Client: The target is an acylphosphatase from Lactobacillales.

Target sequence: MRKKLVFHGKLSEGGVKYVAQRYAMQFHLTGVSSRGPEGTVVAEVQGNEDAIDQFKKKMAAGNQFFSVDKIDEETIPEIDEKMFRIG

Starting minibinder: DNYTLDERVQLQLKEVLPKIEKVFKEKGVPEDIIFKVQVALVDLKDKIGSQEKFLKFLQKINKFLSQ

In silico complex, binder last:
Amino acid sequence: MRKKLVFHGKLSEGGVKYVAQRYAMQFHLTGVSSRGPEGTVVAEVQGNEDAIDQFKKKMAAGNQFFSVDKIDEETIPEIDEKMFRIG
Amino acid sequence: DNYTLDERVQLQLKEVLPKIEKVFKEKGVPEDIIFKVQVALVDLKDKIGSQEKFLKFLQKINKFLSQ
């Protein structure tokens, strides 16, 4: 399964893309994290549906450097890939 | 085999980001400072103007951290 997630919140400080990569690796997800429009971060995540749910939960919790107010989600076609990239 | 520019960048990031943590922890740097350094490196990817320049910078950092 592959999902496009658009994170809204206080994301202007760096680290959100890197934190996404660290959680993706922890949950065995492939994909990419990129800066999106209007201060958002876009993550495409691919793998087991339960792993994607864990990824969303971890990101939604935020940390001392960023906060997440909302996650927009869309199911998208899978692709052949081997890693979670920082876009 | 030849990797694409992006694949080479991702492979270097995969090496450099953990090496920053390993090397800086050994020198007693606090974890919050280590994280800020890793974040600054990731932010540089957006600012540096070309991925080829970023790759060359990563290669230099990787060599430095391996000494």
């Amino acid at each position: 399964m592959r999902k496009k997630l658009v994170f809204h919140g206080k994301l202007s400080e760096g680290g959100v893309k890197y934190v996404a990569q660290r959680y993706a690796m922890q949950f065995h997800l492939t994909g990419v994290s990129s800066r999106g429009p209007e201060g958002t971060v876009v993550a495409e995540v691919q793998g087991n549906e339960d792993a994607i749910d864990q990824f969303k939960k971890k990101m939604a919790a935020g940390n001392q450097f960023f906060s997440v107010d909302k996650i927009d989600e869309e199911t998208i076609p899978e692709i052949d890939e081997k890693m979670f990239r920082i876009g | 085999d030849n990797y694409t520019l992006d694949e080479r960048v991702q492979l270097q990031l995969k090496e450099v980001l953990p090496k920053i943590e390993k090397v800086f922890k050994e020198k007693g740097v606090p974890e919050d400072i280590i994280f800020k350094v890793q974040v600054a490196l990731v932010d540089l990817k957006d600012k540096i103007g070309s991925q080829e320049k970023f790759l060359k910078f990563l290669q230099k950092i990787n060599k430095f951290l391996s000494q």

Consultant: All the structures and outcomes here are computed predictions, not measurements.

Client: What does D6R/Q10W/L17V/V39T do? Binder D6 forms a salt bridge with target R85, while Q10 rests on target M83 and R85 and hydrogen-bonds to the I86 backbone. Binder L17 touches target Y18, and V39 covers target G14 and G15.

Consultant: It ranks far worse than the start, which remains the parent. No reliable binding arrangement emerges. Arginine facing target R85 probably turns attraction into repulsion, though any of the swaps could contribute.

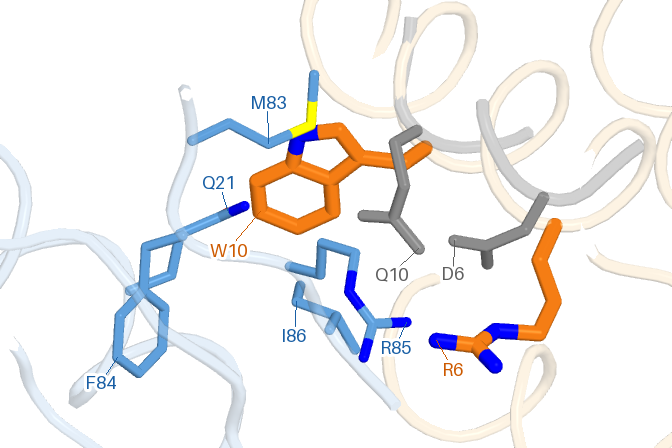
Q10W and D6R near target M83, R85 and I86, overlaid on the parent's pose, with old side chains gray, new ones orange and target residues blue. Each close-up shows one of several predicted models, with close polar atoms joined by dashes; a bond that most other predictions lack is treated as absent in the text.

Client: And D6E/Q10I, at the same salt bridge and backbone hydrogen bond?

Consultant: This scores far below the parent, with its placement uncertain. Glutamate keeps the charge but reaches farther, and isoleucine has no side-chain group for hydrogen bonding. Charge alone seems insufficient here.

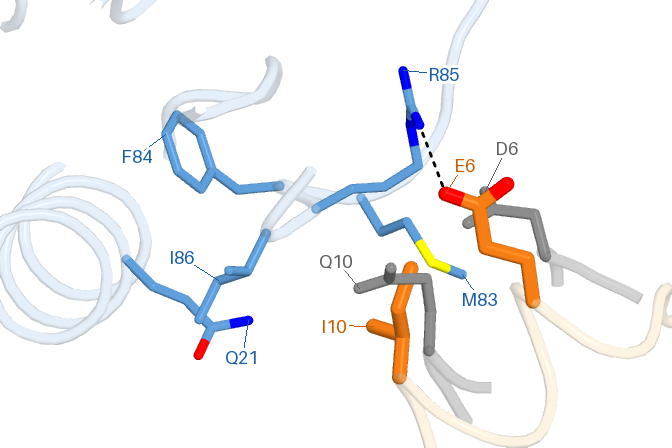
Q10I and D6E beside target M83, R85 and I86.

Client: D6G/Q38R changes the partner of target R85 along with binder Q38, which leans on target Y18 and hydrogen-bonds to it.

Consultant: The modelled interaction gets far weaker, and no dependable pose is found. Glycine cannot form the salt bridge and tends to loosen helices, while the new arginine might be repelled by nearby target R22.

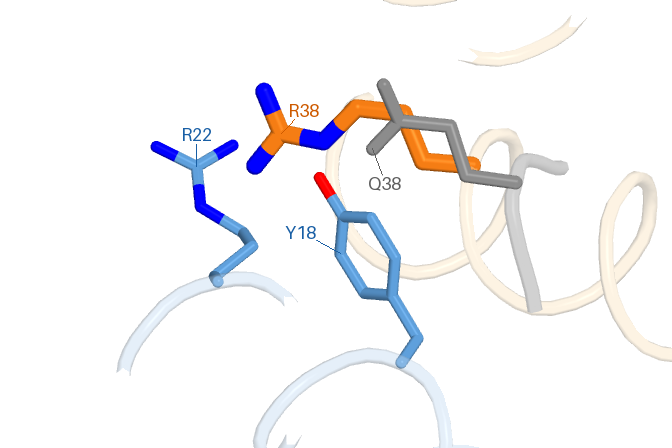
Q38R with target Y18 and R22.

Client: What about Q10N/D43F? Binder Q10 holds the target I86 backbone, whereas D43 only grazes target G14 and R35.

Consultant: It ranks better and becomes the parent. N10 keeps the backbone bond and the contact with target R85, loses M83, and adds a hydrogen bond to target Q21. Binder L11 now reaches target M83 and L13 reaches I86, though binder V42 leaves target K17. F43 makes no lasting contact. The shorter amide may let the first helix settle closer, but the swaps come as a pair.

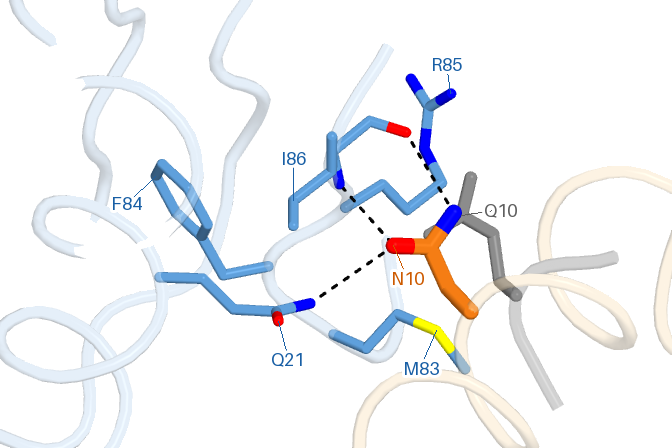
Q10N among target Q21, M83, R85 and I86.

Client: N10Q/V23I restores glutamine where asparagine links target Q21 and I86. Binder V23 has no regular target partner.

Consultant: The variant scores below the parent. Q10 returns to its original contacts, the bond to target Q21 disappears, and binder L11 and L13 lose their gains. I23 stays clear of the target. Since F43 is still present, this points to asparagine as the useful swap, although V23I clouds the comparison.

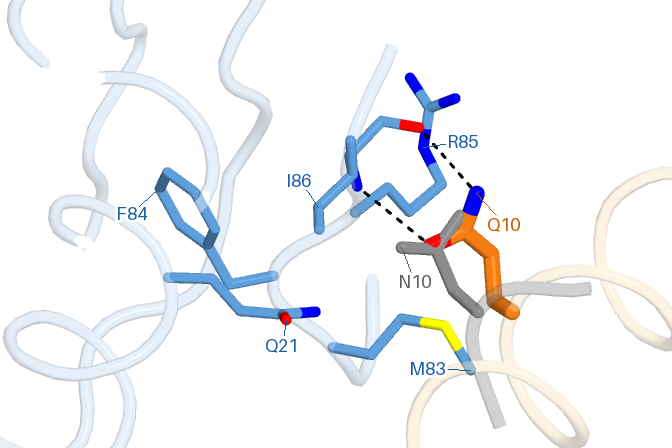
N10Q among target Q21, M83, R85 and I86.

Client: How does N10T/Q38Y fare? It replaces that same asparagine and the binder glutamine lying against target Y18.

Consultant: Far worse in rank, with no trustworthy pose. Threonine probably cannot bridge target Q21 and I86 as an amide does, and tyrosine may crowd target Y18.

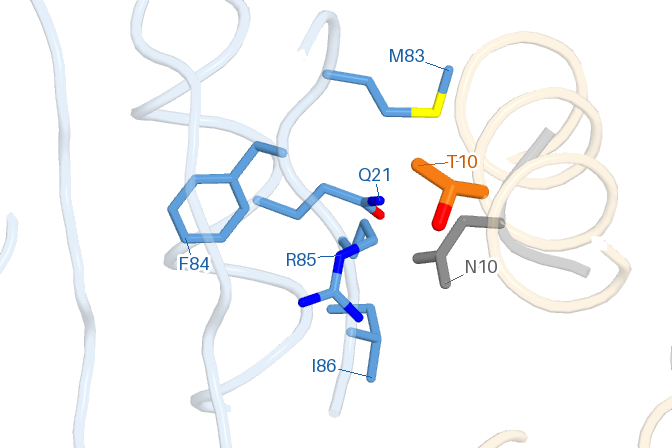
N10T near target Q21, R85 and I86.

Client: In D6W/V42L, the old binder aspartate pairs with target R85, and the valine nestles against target G14 and I86.

Consultant: The modelled interaction gets weaker, and the binder sits differently. W6 lies on target M83, while L42 meets target Y18, Q21, R22 and M25. Losing the salt bridge or enlarging a snug valine could explain the move.

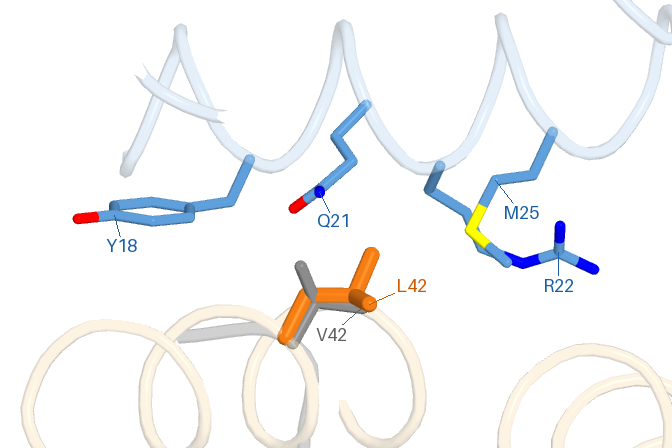
V42L with target Y18, Q21, R22 and M25, the old binder overlaid on the new pose.

Client: And D6N/K45I? Besides the bridge to target R85, this involves binder K45, which lies along target I86 and hydrogen-bonds to its backbone.

Consultant: It scores far below the parent and cannot be placed with confidence. Asparagine keeps aspartate's shape without its charge, and isoleucine lacks lysine's amine, so two polar anchors are presumably lost together.

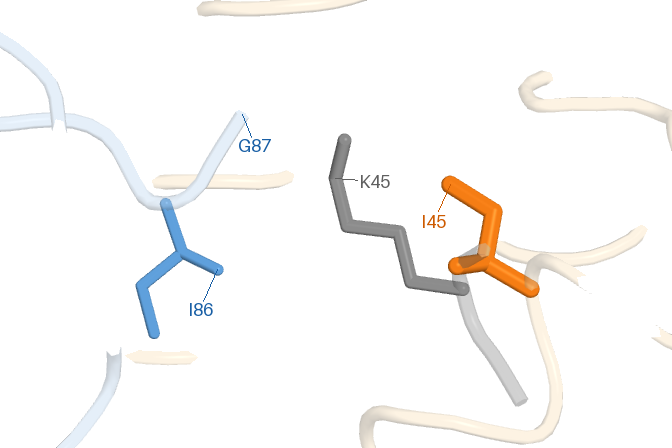
K45I near target I86 and G87, overlaid on the parent's pose.

Client: K14Q/D32N alters binder K14, which touches target M25, and binder D32, which touches target F65.

Consultant: This ranks better, so both swaps enter the parent. Q14 still meets target M25, N32 only brushes target F65, and binder N10 picks up target M83. These small shifts do not really explain the gain. Neutral side chains may simply sit more comfortably beside hydrophobic residues.

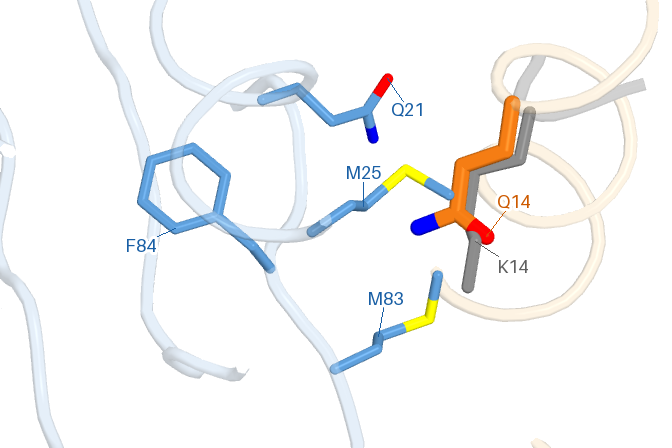
K14Q near target Q21, M25 and M83.

Client: What happens with Y3N/E7D/L13S/V42E? Binder Y3 rests on target K82, and E7 forms a salt bridge with that lysine and touches target M83. Binder L13 skims target Q21 and I86, and V42 fits against target G14 and I86.

Consultant: The modelled interaction becomes far weaker, with no settled pose. Putting a charge into valine's close, nonpolar fit is a plausible cause, but the other swaps all shorten side chains at the interface.

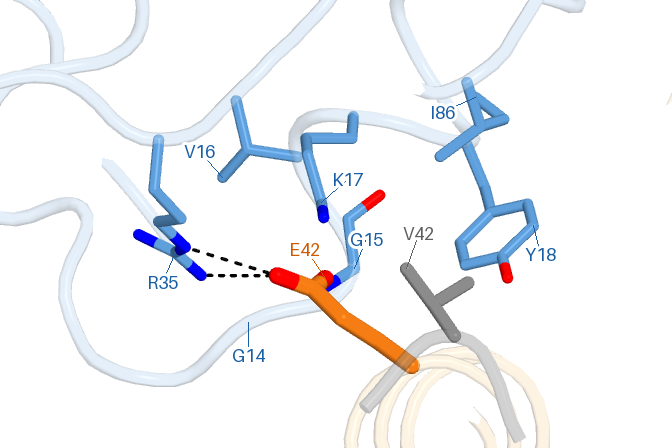
V42E near target G14, K17, Y18 and I86.

Client: Take D1E/N10T/N32Y/Q38Y. Binder D1 and N32 lightly touch target K82 and F65, respectively. Binder N10 bonds to target Q21 and I86, and Q38 lies on target Y18.

Consultant: It ranks far below the parent, again without a reliable pose. N10T and Q38Y have now lost together in two backgrounds, which casts suspicion on the pair without separating them.

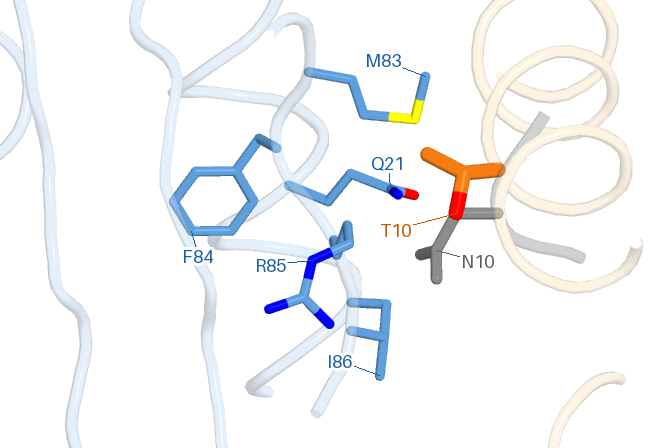
N10T with target Q21, M83, R85 and I86.

Client: And E31R/V39P? Binder E31 hydrogen-bonds to target Q64, and V39 sits over target G14.

Consultant: The variant scores far lower, and its position on the target is unresolved. Proline lacks the backbone hydrogen a helix needs, so it probably distorts the second helix right at the interface. The charge reversal may add to that.

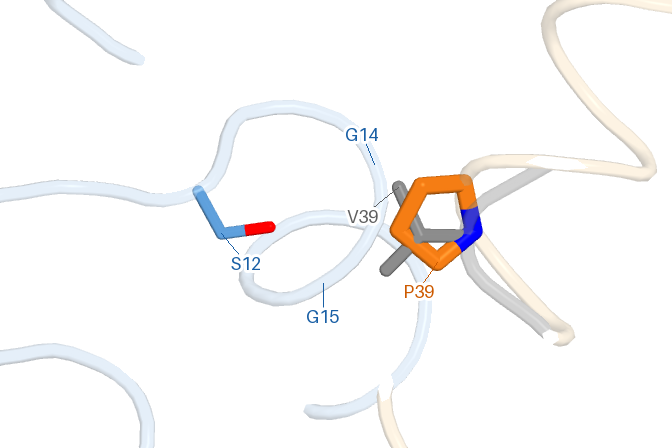
V39P near target S12, G14 and G15, overlaid on the parent's pose.

Client: What of Q14M/L17W/E31D/L44A? Binder Q14 touches target M25, L17 touches target Y18, and E31 bonds to target Q64. Binder L44 has no consistent target contact.

Consultant: The modelled interaction gets stronger, and this becomes the parent. M14 spreads across target Q21, M25 and M83. W17 lies against target Y18 and R22 and hydrogen-bonds to Q21. Binder Y3 gains target M83 as N10 loses it, and neither D31 nor A44 keeps a steady contact. Flexible methionine suits a methionine-rich patch, and tryptophan offers a broad ring plus a hydrogen-bond donor. They are the likely contributors, though neither is isolated.

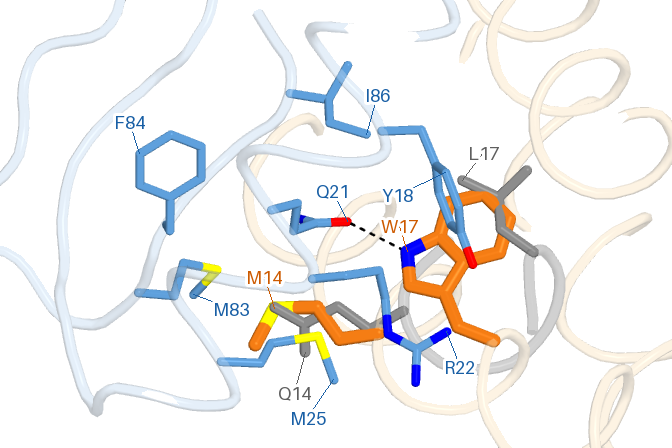
Q14M and L17W against target Y18, Q21, R22, M25 and M83.

Client: Y3F/F35Q changes binder Y3, on target K82 and M83, and binder F35, which fits among target G15, Y18, V19 and F65.

Consultant: It ranks far worse. F3 keeps only target K82, and Q35 only target F65. Binder W17 loses target Q21 and R22, and binder E21 loses its salt bridge to R22, although N10 regains target M83. Glutamine probably leaves the hydrophobic pocket underfilled, with effects reaching the other helix.

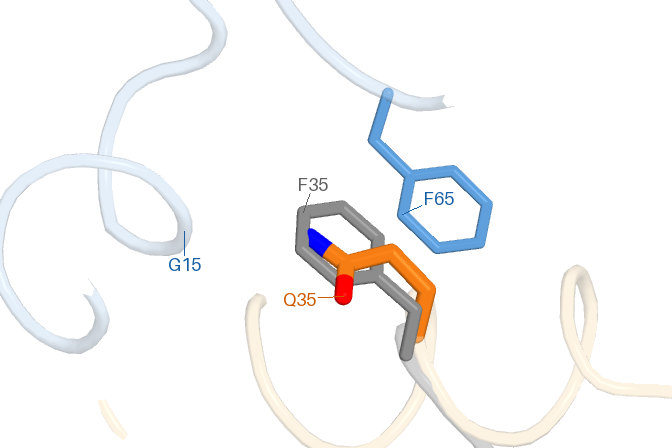
F35Q near target G15 and F65, the old binder overlaid on the new pose.

Client: How about E7H/F35M? Binder E7 touches target M83, and F35 occupies that pocket.

Consultant: This scores far below the parent and yields no convincing pose. Methionine is hydrophobic but lacks a flat ring, so shape may matter between target Y18 and F65. E7H could also be responsible.

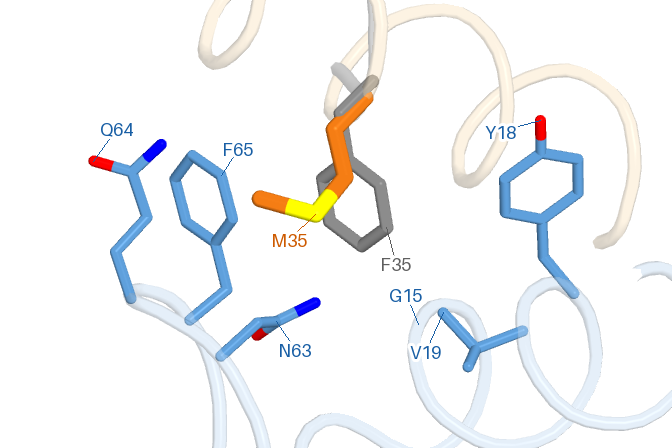
F35M near target G15, Y18, V19 and F65, overlaid on the parent's pose.

Client: E7D/F35I/K36Q/D46S changes those two positions as well as binder K36, which lies on target F65, and D46, which pairs with target K17 but sits near the like-charged E13.

Consultant: The modelled interaction is far weaker, and the placement is doubtful. Branched isoleucine may fit the pocket poorly. Serine would ease any repulsion from target E13, but gives up the salt bridge.

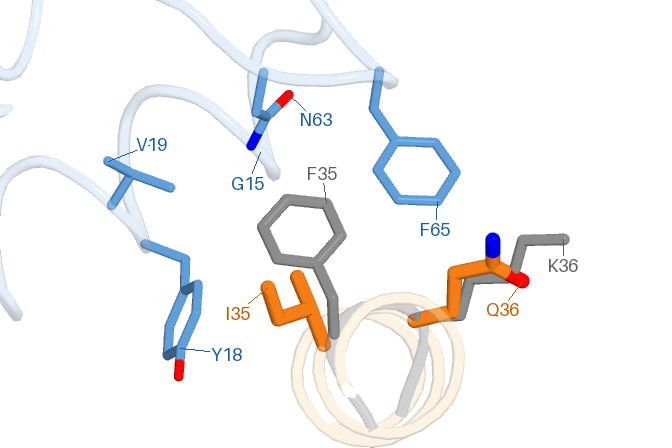
F35I and K36Q near target G15, Y18, V19 and F65, overlaid on the parent's pose.

Client: Which design is best overall?

Consultant: The one from Q14M/L17W/E31D/L44A. It ranks far better than the start, and its predicted interface is confident. Relative to the start, it carries Q10N/K14M/L17W/E31D/D32N/D43F/L44A.

Final sequence: DNYTLDERVNLQLMEVWPKIEKVFKEKGVPDNIIFKVQVALVFAKDKIGSQEKFLKFLQKINKFLSQ

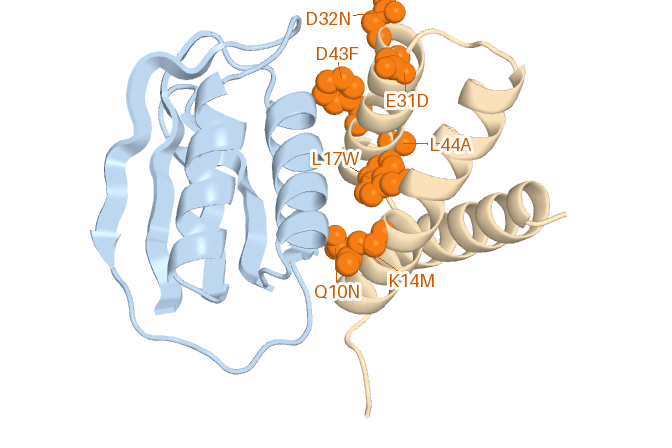
The whole final complex, with the target pale blue, the binder pale orange and side chains that differ from the start as orange spheres.

Client: So what does this target want from a binder?

Consultant: On the binder's first helix, the predictions favor aspartate at 6 for target R85, and asparagine at 10 to link target Q21 with the I86 backbone. They favor methionine at 14 between target M25 and M83, tryptophan at 17 against target Y18 and R22, and glutamate at 21 to pair with that arginine.

On the second helix, they favor phenylalanine at 35 in the pocket of target G15, Y18, V19 and F65, glutamine at 38 for target Y18, and compact valines at 39 and 42 beside target G14. Binder K45 holds the target I86 backbone, and binder D46 pairs with target K17.

They disfavor replacing binder D6, N10 or F35, larger side chains at 38, added bulk or charge at 42, and proline within the contacting helix. Every variant combines swaps, so each preference for a single position remains an inference.